User: The target is an HTH dtxR-type domain-containing protein from Bacillota.

Target sequence: MELRASGEDYLEAVLVLDQSMEQVRAIDVAQYLGFAKTSVSHGLRLLREGGFLDRDAAGYLHLTEIGRETAEKIYARHCFFAQWLTGAGIDPETAERDACRMEHAISEESFRILMKALEKR

Starting minibinder: SLEERLMALARETFPNPEEDSAETRRRKARRLGRAVARAFRRARPSREERRRIGLELLVLMRRPLPSARSAIFEFVRAFRAQ

Computed backbone of the complex, before any changes:
């Protein structure tokens, strides 16, 4: 199942909040991202329906196993591109900016194949 | 208070959003994450207090800079590793 870029941003926000605090709620995601709660609530519902996120009876958000794996894979793509671009001599801030764009532009399947091709020993 | 100390530490660590290089920002974020984790172990704040402080720190660190995003991930990773 493949997320849109906006869905990936919401999922990453939940990962960051979940790993740094307990009892994550939709209002926390909204405050963190600086978005209206109604917009965030819609995006989080899509993540729940897609199987990336659960909401318990108290209203707290929890990543599913797939949701956590997906968020971690997205960040791993970022790190790989940022390191590769910096290693090629690109300015670190430019590399971070481009890596952010590249991490959303590539499918996980394409990334996996690309990574193996670039890291062969 | 714990919150006041940690927010002051965070502001001291990141006094200007655009002064640090990407590498320096990540290094500072890791240091801050370790410091916050140690402070939480010592003070043992309530769950509510940890939640409030955590969100305020993350909001403070969030910037419209590409390297700020990666620094947040490094902060969280370092915090969790403690």

Expert: All structures and binding effects here are computed predictions, not experimental findings.

User: What does L58W do to the binder?

Expert: Predicted affinity falls sharply. Leu58, on binder helix 3, rests against the target's Val16, Leu17 and Tyr32, whereas the tryptophan candidate has no reliable placement. The double ring is probably too bulky for this hydrophobic patch.

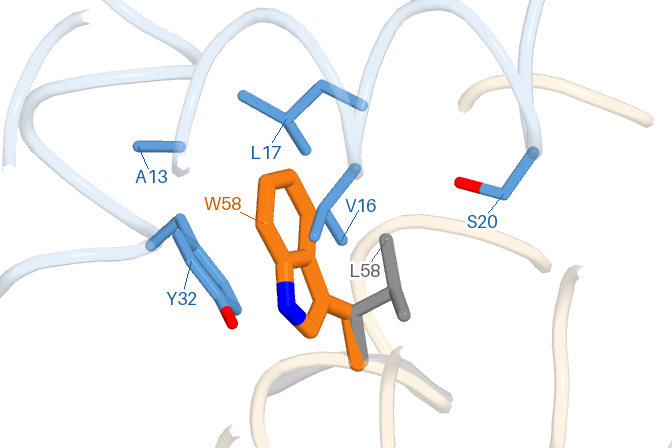
L58W overlaid on the parent's pose near target Val16, Leu17 and Tyr32, with the old side chain gray, the new orange and target residues blue. In every panel, a dashed line is a polar contact in that particular model; only those that persist from model to model count as bonds in the text.

User: And A22P, on helix 2?

Expert: This candidate is predicted to bind more tightly and becomes the parent. Alanine touches target Pro92; proline also reaches Glu96, though binder Pro66 loses its contact there. The ring may fill this spot better.

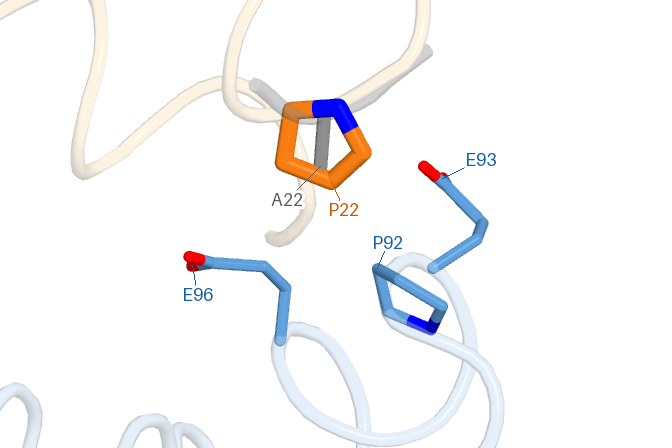
A22P beside target Pro92, Glu93 and Glu96.

User: What about S70Q, on helix 4?

Expert: Predicted affinity falls, so serine stays. Glutamine trades a hydrogen bond to target Glu96 for packing against Tyr75, His78 and Cys79, and binder Arg25 loses its salt bridge to target Glu93. The new packing apparently cannot repay those polar losses.

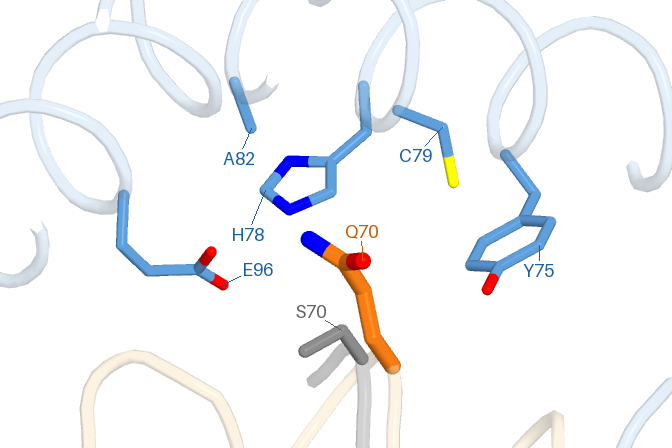
S70Q among target Tyr75, His78, Cys79 and Glu96.

User: How does G54I fare?

Expert: Predicted affinity rises, and the mutation is carried forward. Glycine only grazes target Met21, while isoleucine lies against both Ser20 and Met21; binder Val76 also reaches target Ser20. Covering more surface probably helps, and replacing glycine may steady helix 3.

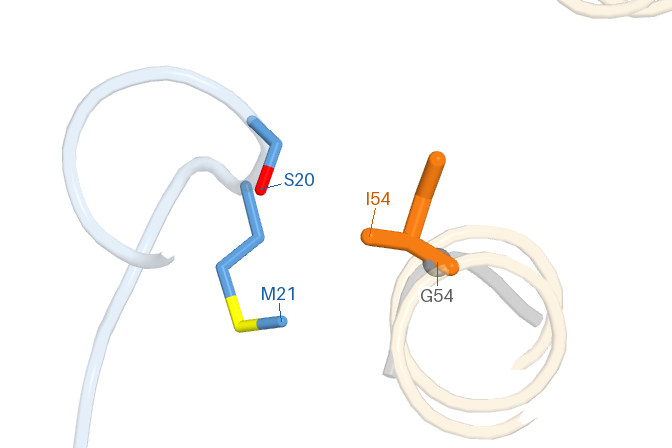
G54I next to target Ser20 and Met21.

User: What happens with R47Y, on helix 3?

Expert: Predicted affinity is about unchanged, so the parent stands. Tyrosine gives up arginine's salt bridge to target Glu22 but still contacts Glu22 and Gln23, hydrogen bonding to the latter's backbone. The charge seems dispensable here.

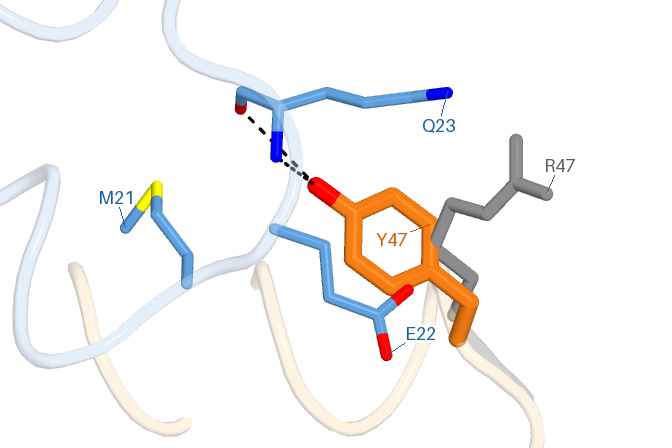
R47Y by target Met21, Glu22 and Gln23.

User: And L58A?

Expert: It is predicted to bind more weakly than the parent. Alanine keeps leucine's contact with target Tyr32 but loses Val16. Despite new contacts from binder helix 4, a methyl group seems too small to fill this patch.

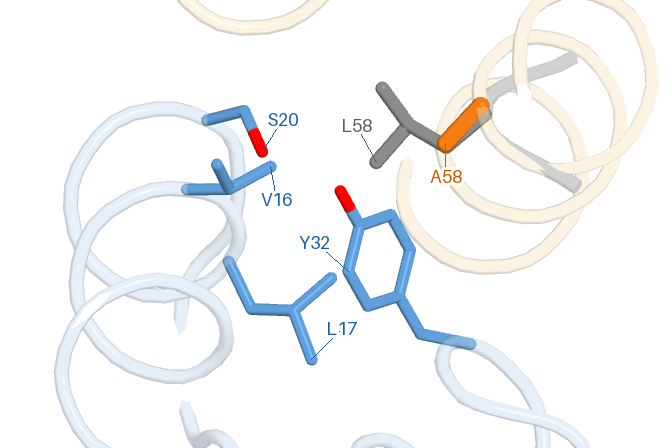
L58A with target Val16, Leu17, Ser20 and Tyr32.

User: What does R62Y do?

Expert: Predicted affinity falls steeply. Arg62, on helix 3, lies along target Tyr32 and Leu33 and hydrogen bonds to their backbones. With tyrosine, no dependable complex emerges, perhaps because a rigid ring cannot reproduce those bonds.

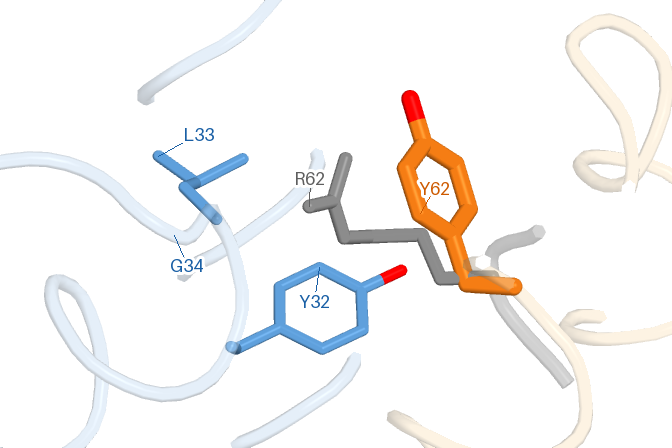
R62Y overlaid on the parent's pose near target Tyr32, Leu33 and Gly34.

User: How about L58I?

Expert: Predicted affinity falls, and leucine stays. Isoleucine touches target Tyr32 but misses Val16, and binder Arg62 lets go of target Leu33. Since the two side chains are the same size, shape appears to matter too.

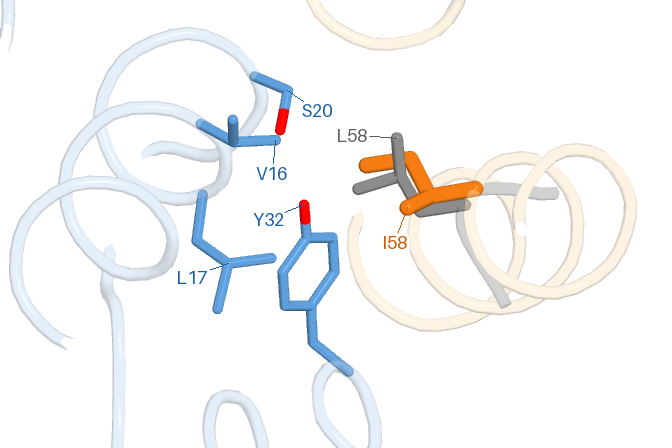
L58I facing target Val16, Leu17, Ser20 and Tyr32.

User: And R62L?

Expert: This candidate is predicted to bind far more weakly, and its position on the target is uncertain. Leucine's side chain cannot donate the hydrogen bonds that arginine makes to the backbone of target Tyr32 and Leu33, a likely cause.

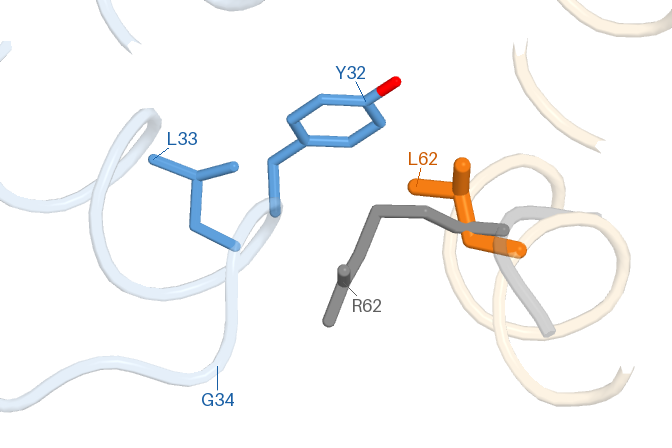
R62L placed on the parent's pose beside target Tyr32, Leu33 and Gly34.

User: What about R26L, on helix 2?

Expert: Predicted affinity holds about level, and the mutation is not kept. Leucine loses the salt bridge to target Glu96 and finds no lasting contact. Binder Ser70 gains hydrogen bonds to target His78 and Glu96, which may compensate.

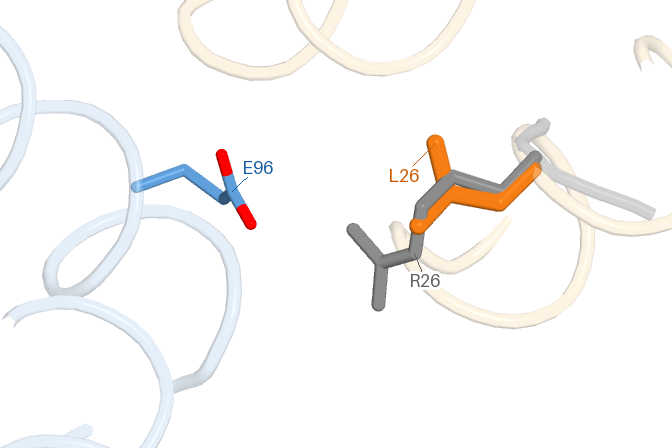
R26L near target Glu96.

User: How does R47L compare with the parent?

Expert: It is predicted to bind much more weakly. Arginine holds target Glu22 and Gln23, but the leucine candidate finds no convincing pose. Because tyrosine is tolerated, the missing ingredient is probably reach or hydrogen bonding rather than charge.

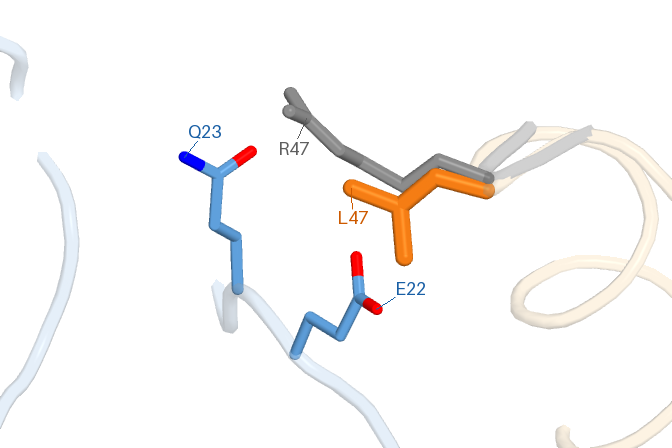
R47L overlaid on the parent's pose by target Glu22 and Gln23.

User: What does P64A do?

Expert: Predicted affinity rises, making this the new parent. Neither residue steadily touches the target. Elsewhere, binder Ser70 gains a hydrogen bond to target Glu96, while binder Pro66 and Arg69 lose some packing. These shifts don't clearly explain the gain; alanine may simply suit the end of helix 3 better.

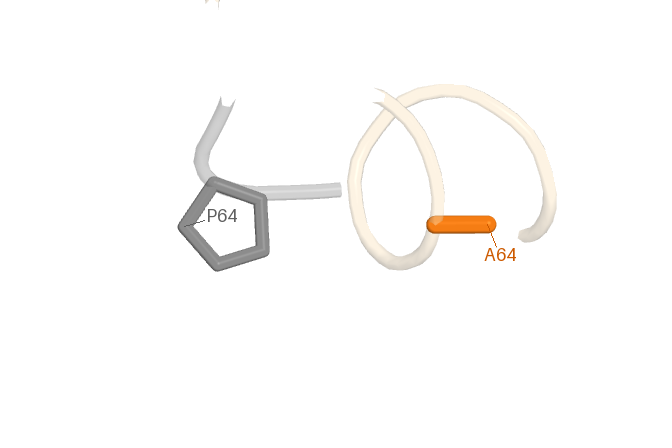
P64A with the old binder laid onto the new pose and no target residue close enough to draw.

User: And R62V?

Expert: Predicted affinity falls a long way. The binder adopts a different pose, with valine against target Arg101, Met102 and Ala105 instead of arginine's partners, Tyr32 and Leu33. This again suggests that Arg62 helps fix the binder's orientation.

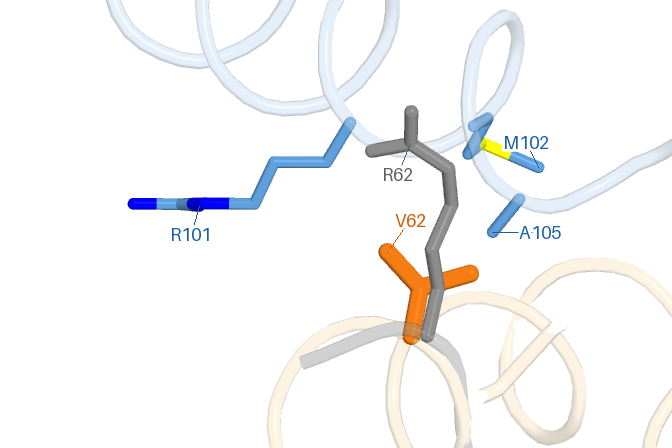
R62V near target Arg101, Met102 and Ala105, with the old binder laid onto the new pose.

User: What about S70Q on the current parent?

Expert: Predicted affinity barely moves, so serine remains. Glutamine again meets target Tyr75, His78 and Cys79, but now keeps the hydrogen bond to Glu96 and adds one to His78. That may be why a mutation that hurts one parent is harmless in another.

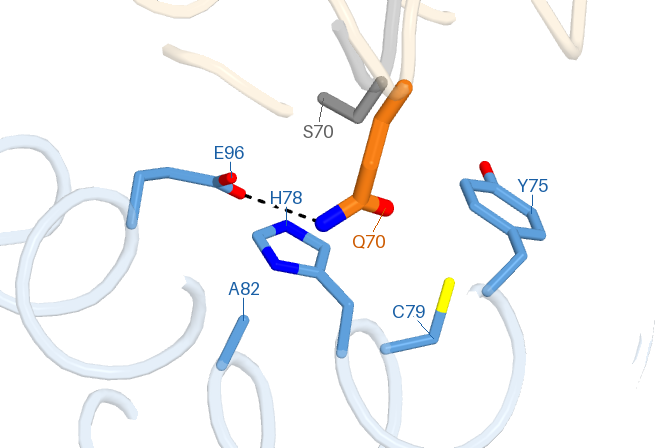
S70Q alongside target Tyr75, His78, Cys79 and Glu96.

User: How does R69H fare, on helix 4?

Expert: It is predicted to bind about as tightly as the parent, which is retained. Arginine's salt bridges to target Glu12 and Glu103 become hydrogen bonds, and histidine nestles against Tyr75, His78, Cys100 and Glu103. Packing plausibly offsets the lost charge pairing.

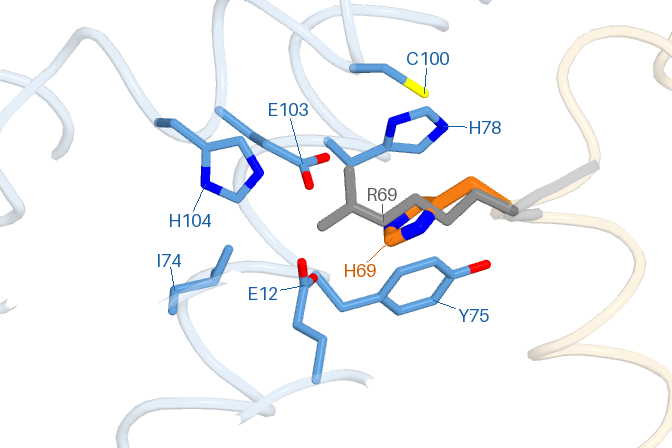
R69H among target Glu12, Tyr75, His78, Cys100 and Glu103.

User: And S70Y?

Expert: The candidate is predicted to bind more weakly. Tyrosine contacts target Tyr75, His78 and Cys100 and hydrogen bonds to Glu103 instead of Glu96, while binder Ser67 loses target Glu93 and Glu96. As with the first S70Q candidate, giving up bonds to those glutamates seems costly.

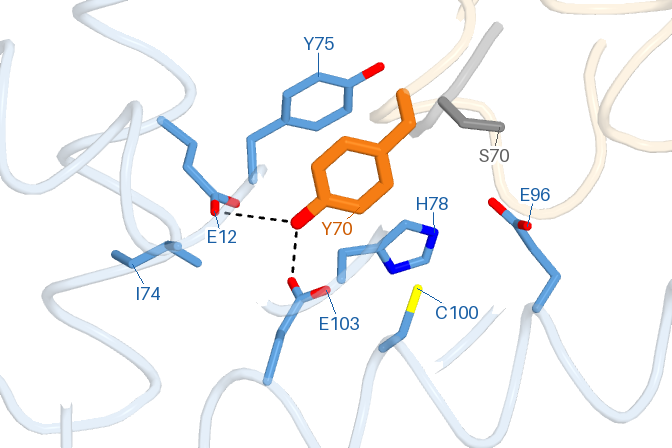
S70Y with target Tyr75, His78, Glu96, Cys100 and Glu103.

User: What happens with V59T, on helix 3?

Expert: There is little change in predicted affinity, and valine is kept. Both side chains merely brush target Gln31 and Tyr32, so a similarly shaped polar residue probably has little to gain or lose.

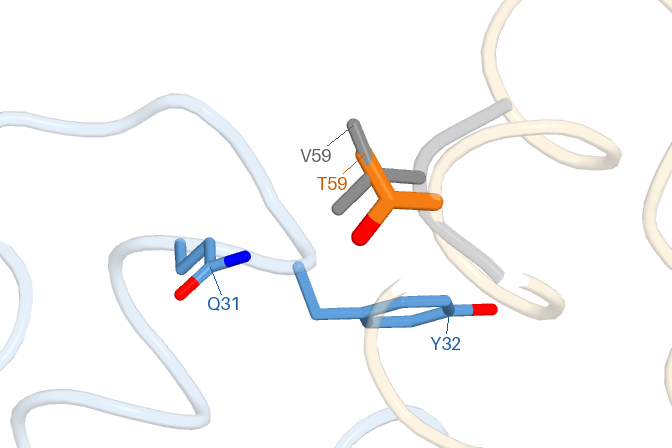
V59T near target Gln31 and Tyr32.

User: How about R51S?

Expert: Predicted affinity falls heavily. From helix 3, Arg51 leans on target Met21 and Gln23, hydrogen bonds to Glu22 and Gln23, and pairs with Asp28, despite the like charge of target Arg25 nearby. Serine is presumably too short for this network, and the candidate has no trustworthy pose.

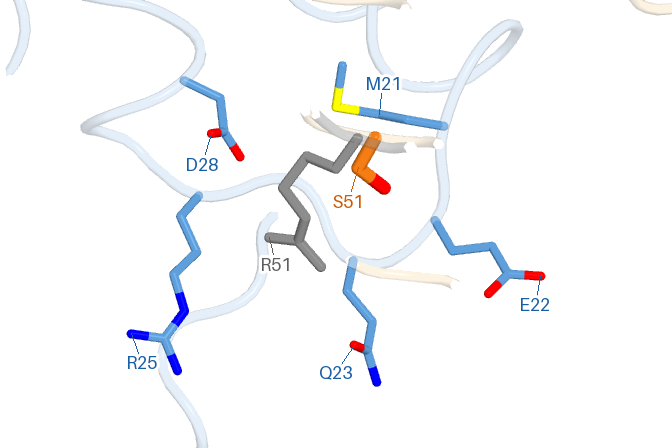
R51S overlaid on the parent's pose near target Met21, Glu22, Gln23, Arg25 and Asp28.

User: And L55K?

Expert: Predicted affinity stays much the same, and the parent is unchanged. Leucine, on helix 3, sits against target Met21, Asp28 and Gln31. Lysine loses Met21 but forms a salt bridge with Asp28 and a hydrogen bond to Gln31, apparently an even trade.

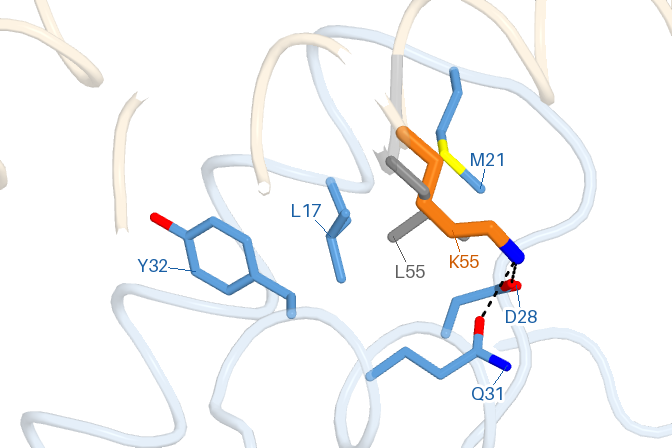
L55K beside target Met21, Asp28 and Gln31.

User: Which design is best overall?

Expert: The one carrying A22P+G54I+P64A, which is predicted to bind far more tightly than the starting binder, with a confidently modelled interface.

Its sequence: SLEERLMALARETFPNPEEDSPETRRRKARRLGRAVARAFRRARPSREERRRIILELLVLMRRALPSARSAIFEFVRAFRAQ

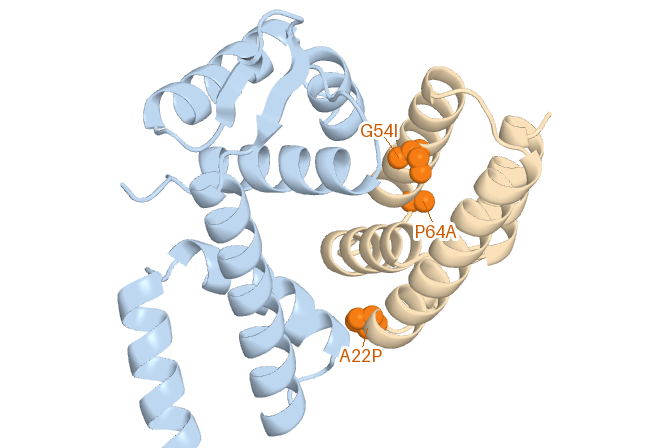
The final complex, with the target pale blue, the binder pale orange and the A22P+G54I+P64A side chains as orange spheres.

User: What does this target want from a binder?

Expert: The predictions favor a helix 3 with a hydrophobic middle and long hydrogen bond donors on either side. Binder Ile54 covers target Ser20 and Met21, and binder Leu58 fits target Val16 and Tyr32. Around them, binder Arg51 grips the target's Met21 to Gln23 loop and Asp28, binder Arg62 holds the backbone of target Leu33, and position 47 takes arginine or tyrosine.

Elsewhere on the binder, they favor proline at 22, alanine over proline at 64, arginine or histidine at 69 facing target Glu12 and Glu103, and a residue at 70 that preserves bonds to target Glu93 and Glu96. Binder Ile72 and Phe73 also cover target Val16, though no mutation tests them. Positions 26, 55 and 59 tolerate the changes tried.

Avoid resizing or reshaping Leu58, shortening Arg51, replacing Arg62 with an aromatic or aliphatic residue, and placing leucine at 47 or tyrosine at 70.